Engineer: How does a binder grip a site where an exposed tryptophan lies among acidic and polar side chains that are comfortable in water? That is the problem posed by this DUF4367 domain-containing protein from Pedobacter.

The target sequence is: MADLELHNPEFDIVINLDGQSKTIRVKPDETSDGVEYFNCKSGDEQITQIRLDEDNKWEQLWGELSDEEVAAIGEAIEQTK

The starting minibinder is: SRVRRIYRRALAEARRLGLSGREAVRALLRAVGINPNDPKTAYRFIEEDPEAARELLEALEELAREFPGDPVVRRRTENFRRRYERLRRRQ

Here is the predicted structure of the unmutated complex.
Amino acid sequence: MADLELHNPEFDIVINLDGQSKTIRVKPDETSDGVEYFNCKSGDEQITQIRLDEDNKWEQLWGELSDEEVAAIGEAIEQTK
Amino acid sequence: SRVRRIYRRALAEARRLGLSGREAVRALLRAVGINPNDPKTAYRFIEEDPEAARELLEALEELAREFPGDPVVRRRTENFRRRYERLRRRQ
Repeated sequence: MADLELHNPEFDIVINLDGQSKTIRVKPDETSDGVEYFNCKSGDEQITQIRLDEDNKWEQLWGELSDEEVAAIGEAIEQTK
Repeated sequence: SRVRRIYRRALAEARRLGLSGREAVRALLRAVGINPNDPKTAYRFIEEDPEAARELLEALEELAREFPGDPVVRRRTENFRRRYERLRRRQ
């Protein structure tokens, strides 16, 4: 329904995790200080939470993914903007 | 302290059951009331009881030494440490 402009737009990305192509649902969010971060889910399970830091490097705030997996998610997020 | 007792019990159980580092760190988080898949539960834990959060960080650092080279335990410890330090500074 209606109010896409009033929702934090969620979007899907497709990335390679553990040699398998997976669809990840990404939900952008923001701290009270205005710092953007991205909640990433596989199905109903949040697998990571990441943000782009001040040095333009993707940082995992919460989760167990490798640095390579975090970078892949970050790259895919950048391609949807 | 309560967190230290929980940690010692969790570590003993991990050794008895032969748990992986991933299983052990997730069990520890659950034992203190943090859902490993929901970062908001960690934020709340730190905000509501910063002394318990400090003790949990110490326990996570000890767990990382018990599972040296385990990337999951290291990543979990690192992301908790960063969160704790950021929230402490923002007072």

Analyst: The starting design sets helices and a loop against the target's strands and loops, with nonpolar groups around target W62 and arginines facing the acids. All the structures and binding effects here come from computation, not from measurement.

Engineer: What does R22K do? Binder R22, in helix 2, rests against target E64 and forms a salt bridge with it.

Analyst: The variant is a poorer predicted binder than the start and has no reliable placement on the target. Lysine keeps the charge, so arginine's reach or its broad hydrogen-bonding head may matter here.

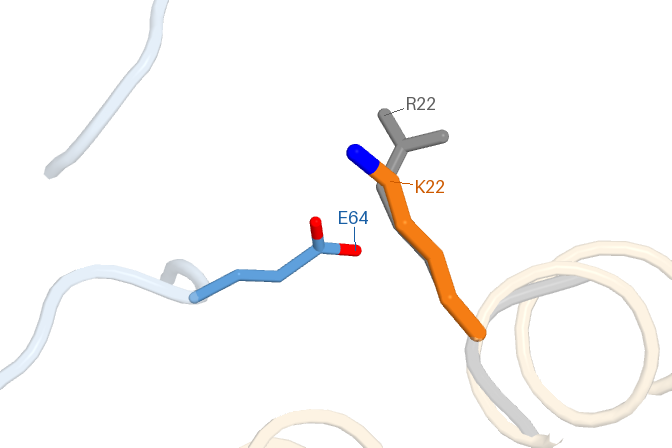
R22K overlaid on the earlier pose near target E64, with the old side chain gray, the new one orange and the target blue. These views use one predicted model apiece and draw its polar contacts as dashes; the description keeps to bonds found in a majority of the models.

Engineer: And N37L? Binder N37 sits in the loop, touching and hydrogen bonding to target E45.

Analyst: It is inferior by the score, so the starting design stays. The binding geometry is uncertain, but leucine's side chain cannot hydrogen bond and plausibly suits this polar edge less well.

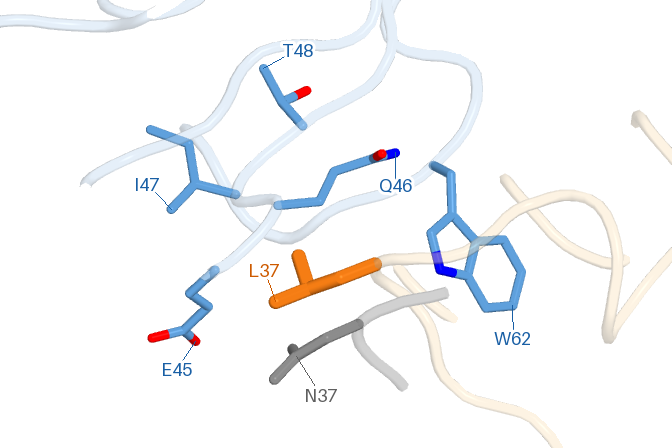
N37L overlaid on the earlier pose, with target E45, Q46, I47, T48 and W62.

Engineer: In the same loop, binder N35 only grazes target W62. How does N35D fare?

Analyst: This substitution is predicted to be beneficial and gives the best design so far. D35 still only grazes W62, and binder P39 loses its contact with target Q46, so the contacts do not explain the gain.

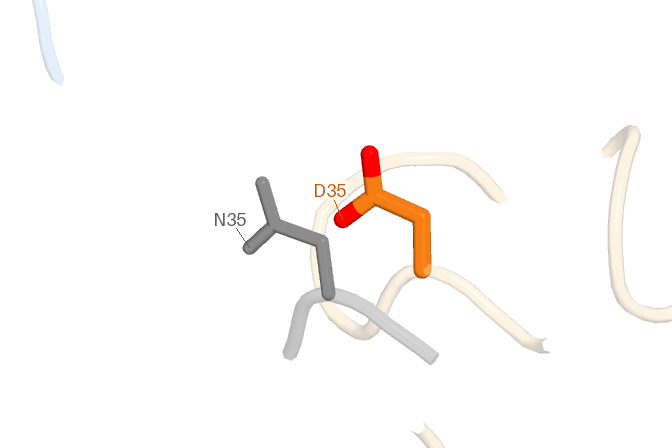
A close view of the binder substitution N35D.

Engineer: What about R76Q? Binder R76, in helix 5, lies against target G63 and E64 and makes a salt bridge to the latter.

Analyst: By the score it is far inferior to the N35D design, and it is dropped. No dependable complex emerges. Glutamine gives up the charge pairing, perhaps without offering useful packing in exchange.

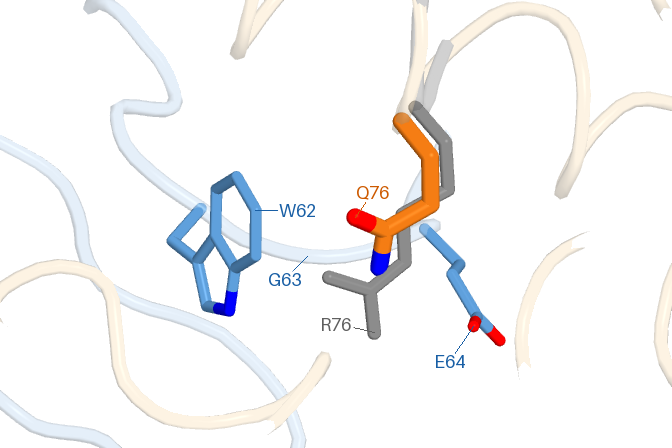
R76Q overlaid on the earlier pose, beside target W62, G63 and E64.

Engineer: D38K reverses a charge in the binder's loop, where D38 just brushes target W62. What follows?

Analyst: It is predicted to be neutral, and D38 stays. Lysine is equally marginal against W62, while binder P39 regains target Q46. This side chain seems too loosely engaged for its charge to count.

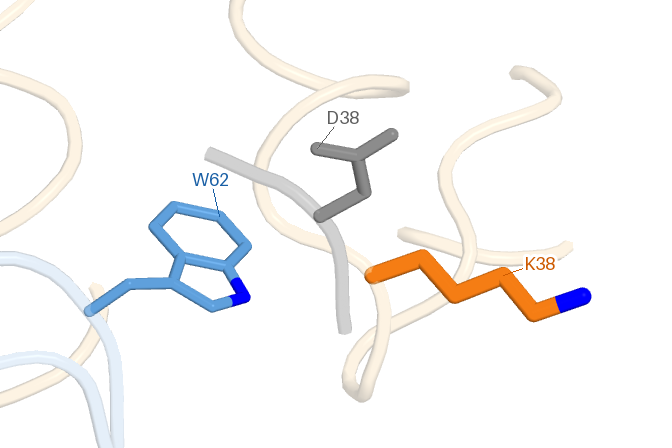
D38K shown with target W62.

Engineer: Binder A42, in helix 3, sits against target W62. What happens with A42P?

Analyst: The variant is a better predicted binder and is carried forward. P42 keeps the W62 contact. Binder D35 gains a backbone hydrogen bond to W62, and binder P39 and Y43 now meet target Y37 and D33, respectively, although binder R75 loses its bond to the target L65 backbone. Proline restricts the backbone and may help seat this stretch, at least with its present neighbors.

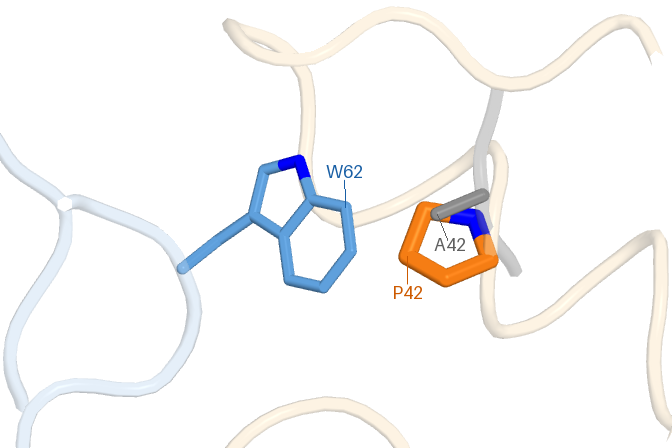
A42P beside target W62.

Engineer: How about N79F? Binder N79, in helix 5, contacts target L61 and W62 and hydrogen bonds to the G63 backbone.

Analyst: That is predicted to be strongly deleterious, with no trustworthy bound arrangement, so N79 stays. Despite the hydrophobic neighbors, a phenyl ring may be too bulky, and it cannot replace the amide's hydrogen bond.

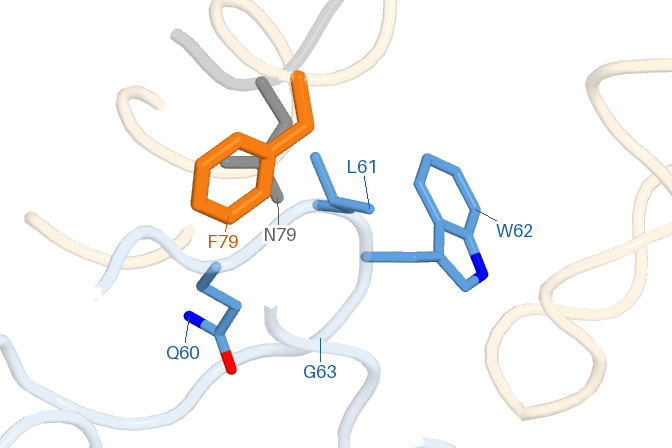
N79F with target Q60, L61, W62 and G63.

Engineer: R76Q comes up again, now with P42 present. Binder R76 still touches target G63 and pairs with E64. What is the result?

Analyst: Again the variant is a far poorer predicted binder, without a clear pose, and is discarded. The proline apparently does not make up for what glutamine loses.

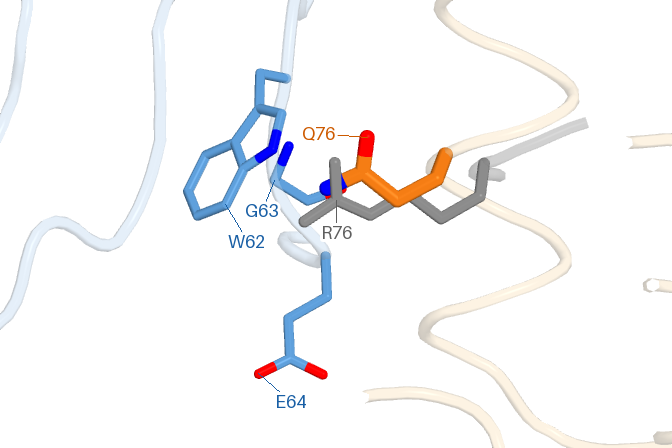
R76Q near target W62, G63 and E64.

Engineer: What of R22H + D38E + R83T? Binder R22 pairs with target E64, D38 skims W62, and R83, in helix 5, is at the fringe of target D33, V35 and L61.

Analyst: The combination is far inferior by the score and is not kept. Its pose is unresolved. Short, mostly uncharged histidine could forfeit the E64 salt bridge, but the three effects cannot be separated.

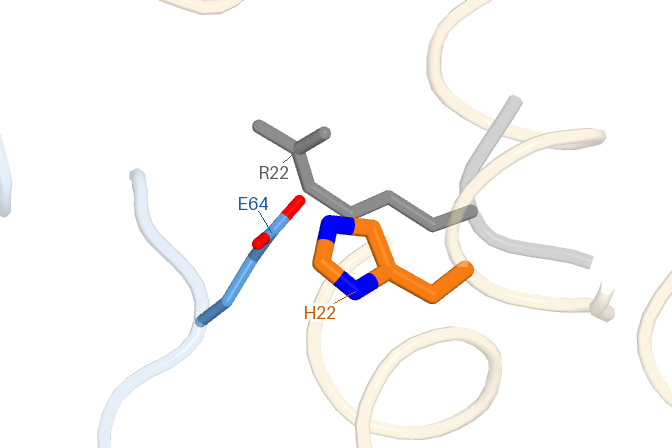
The R22H substitution with target E64.

Engineer: And R75L? In helix 5, binder R75 runs along target E64, L65 and S66 and hydrogen bonds to the E64 backbone.

Analyst: Leucine makes a much poorer predicted binder, so R75 remains. The variant cannot be placed with confidence. This target loop presents polar backbone groups, which a long hydrogen-bond donor probably serves better than a branched hydrocarbon.

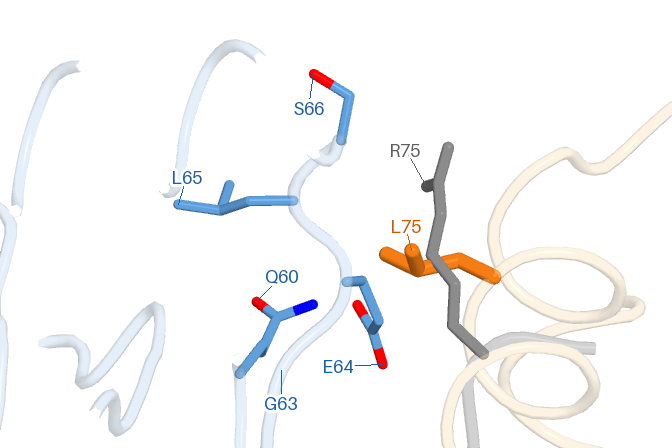
R75L with target Q60, G63, E64, L65 and S66.

Engineer: Binder P39, in helix 3, is in contact with target Y37, Q49 and W62. What does P39V do?

Analyst: It is far superior by the score and becomes the best design so far. V39 keeps those contacts and adds a backbone hydrogen bond to Q49. Unlike proline, valine has a backbone NH to donate, a likely reason for the gain. Elsewhere, binder N37 gains a backbone hydrogen bond to target Q46, and binder E47 bonds to target S32. Binder R83 takes over the target E59 salt bridge from binder R86, which no longer sits near the like charge of target R51.

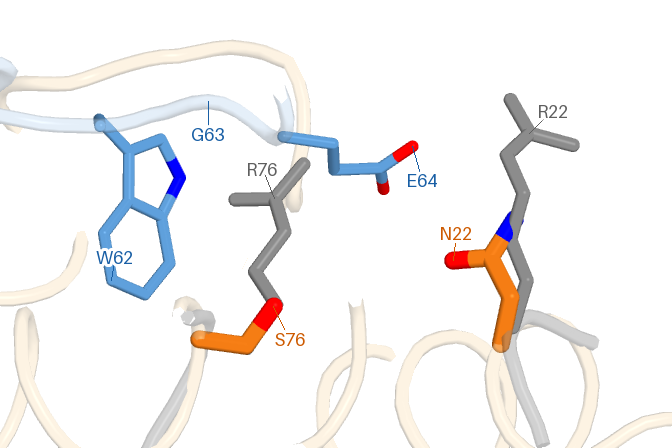
R76S and R22N overlaid on the earlier pose, with target W62, G63 and E64.

Engineer: Before P39V is adopted, there is also R22N + R76S + R83V, made on the N35D + A42P design. There, binder R22 and R76 both pair with target E64, while R83 hardly reaches the target. How does it compare with that design?

Analyst: It is predicted to be strongly deleterious, yields no credible pose and is left behind. Removing both charges beside E64 is a plausible cause, though no substitution is isolated. P39V is the one that goes forward from that design.

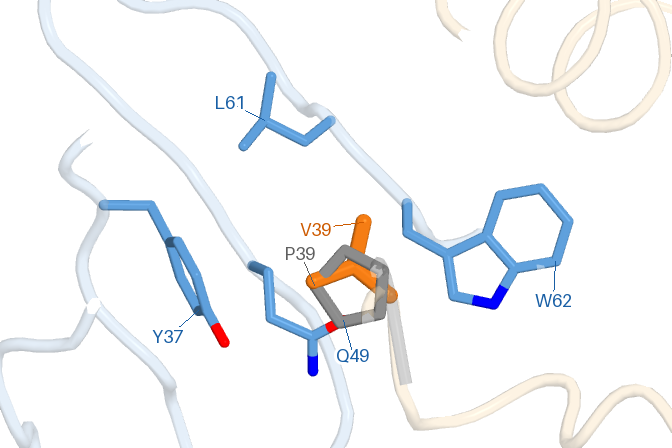
P39V with target Y37, Q49, L61 and W62.

Engineer: With V39 in place, what about R90A? Binder R90, at the end of helix 5, touches target D33 and forms a salt bridge with it.

Analyst: The two designs are about level by the score, so R90 stays. Alanine makes no steady target contact. A salt bridge at a helix end, probably mobile and exposed to water, may be worth little.

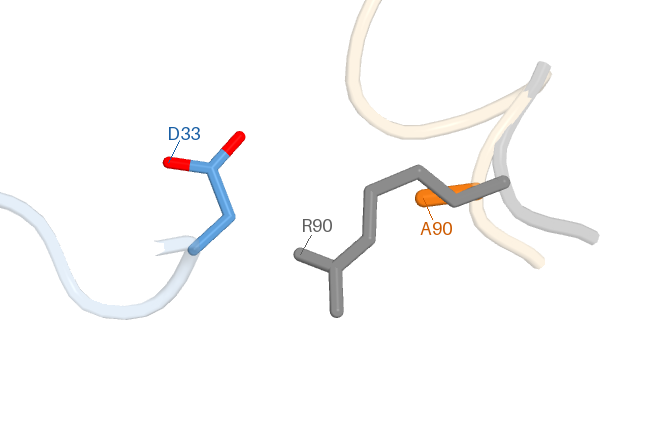
R90A shown with target D33.

Engineer: How does L29V + R76K + F80I fare? Binder L29, in helix 2, and F80, in helix 5, both press on target W62, while R76 meets G63 and pairs with E64.

Analyst: This variant is a far poorer predicted binder, lacks a settled pose and is rejected. Smaller side chains may loosen the packing around W62, and lysine may not reproduce arginine's geometry, but their shares are unknown.

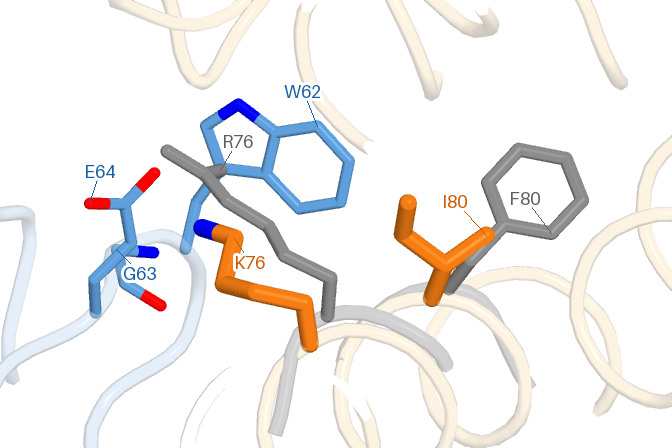
R76K and F80I overlaid on the earlier pose, with target W62, G63 and E64.

Engineer: And N79Q + R83I + R90A? Binder N79 contacts target L61 and W62 and bonds to the Q60 and G63 backbones. Binder R83 pairs with target E59, and R90 with target D33.

Analyst: Together they are predicted to be beneficial, giving the best design so far. Q79 keeps the packing and the G63 bond, though not the Q60 bond. I83 lightly touches L61 and W62, and A90 has no stable contact. Binder R26 now also lies against target E64, while binder R75 loses its bond to that residue's backbone. R90A alone is neutral, which points toward the other two substitutions without singling out either.

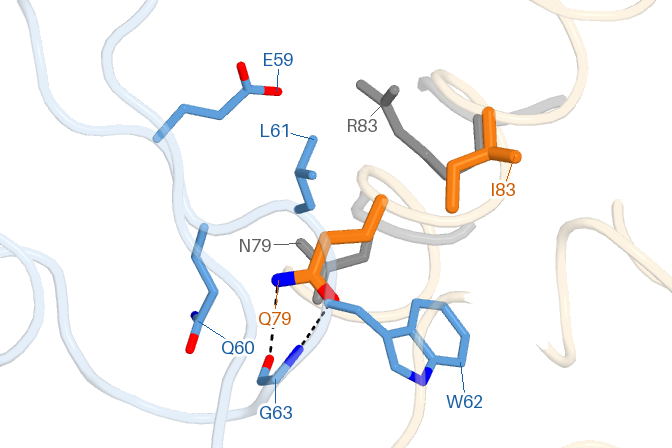
N79Q and R83I with target E59, Q60, L61, W62 and G63.

Engineer: P42A restores the original alanine where binder P42 leans on target W62. What is the effect?

Analyst: It is predicted to be neutral, and P42 is retained. Alanine also contacts W62, and binder I83 settles against that ring. The earlier advantage of proline seems to depend on the surrounding sequence.

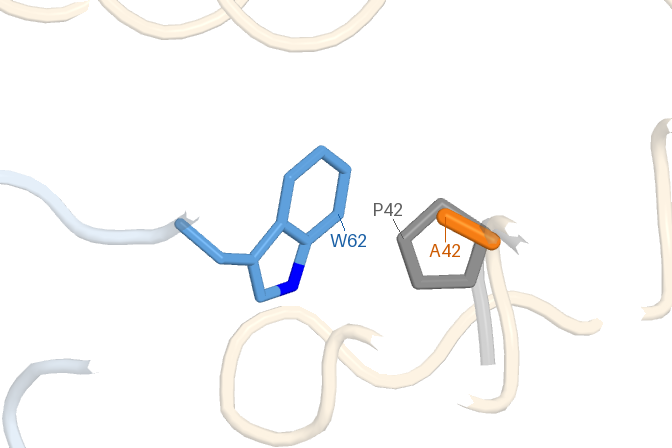
P42A beside target W62.

Engineer: What about D38G? Binder D38 now has glancing contact with target Q46, Q49 and W62.

Analyst: Neither design is clearly superior by the score, so D38 stays. Glycine is just as peripheral, and binder N37 loses its backbone bond to Q46. As with lysine, the side chain here appears to matter little.

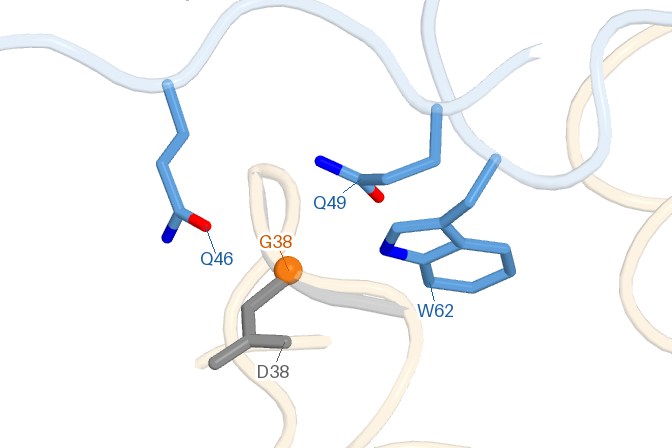
D38G with target Q46, Q49 and W62.

Engineer: What happens with V39I + Y43N + R76L? Binder V39 contacts target Y37, Q49 and W62, with a backbone bond to Q49. Binder Y43, in helix 3, lies on target T31 and D33, and R76 still meets G63 and pairs with E64.

Analyst: The variant is an about equally good predicted binder and is not adopted. I39 keeps valine's interactions and also reaches target T31 and L61. N43 touches T31 and hydrogen bonds to target S32 and D33. L76 loses the salt bridge but lies against W62 and G63.

Elsewhere, binder D38 meets target Q46 and binder R75 regains its E64 backbone bond. Against that, binder R22 stops packing against E64, N37 loses its Q46 backbone bond, and binder E47 nears the like charge of target D33. So R76 is replaceable in this combination, perhaps because leucine's packing or the other substitutions compensate.

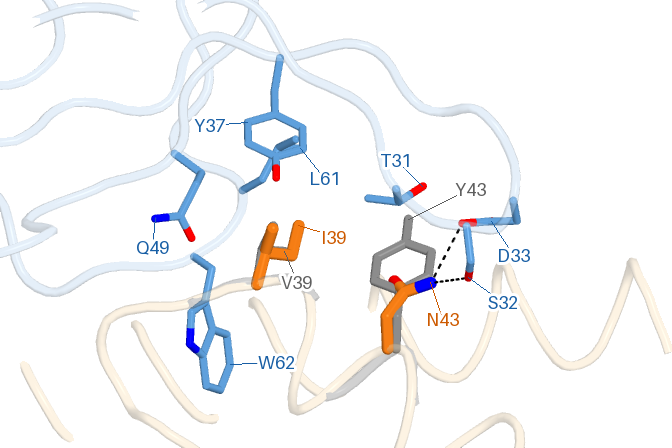
V39I and Y43N with target T31, S32, D33, Y37, Q49, L61 and W62.

Engineer: Which design is best overall?

Analyst: The one carrying N35D + P39V + A42P + N79Q + R83I + R90A. It is a far better predicted binder than the start, with a confidently modelled interface.

Its sequence is: SRVRRIYRRALAEARRLGLSGREAVRALLRAVGIDPNDVKTPYRFIEEDPEAARELLEALEELAREFPGDPVVRRRTEQFRRIYERLRRAQ

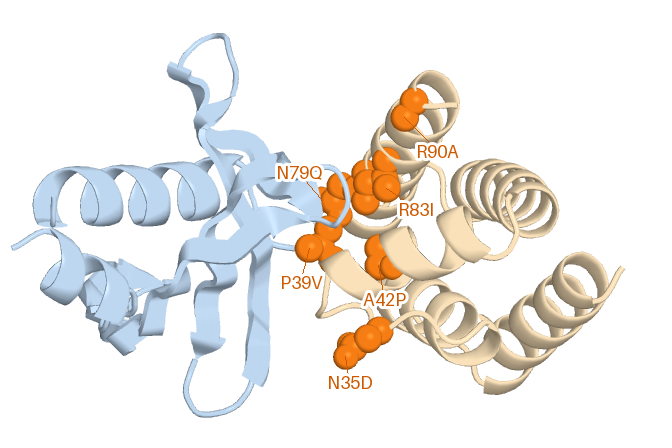
The whole final complex, with the target pale blue, the binder pale orange and side chains that differ from the start as orange spheres.

Engineer: What does this target want from a binder?

Analyst: The predictions favor nonpolar packing around target W62, supplied by binder L29, I34, V39, F80 and proline or alanine at 42. They favor a branched hydrophobic residue at binder 39 whose backbone can bond to target Q49, and an amide at binder 79 that reaches the target G63 backbone. Around target E64 and its loop, they favor binder arginines at 22, 75 and 76, with R26 adding a salt bridge whose value is untested.

They disfavor lysine at binder 22, leucine at 37 or 75, phenylalanine at 79 and glutamine at 76, where leucine is tolerated in one combination. Aspartate is preferred to asparagine at binder 35 for unclear reasons, while 38 and 90 have room to vary.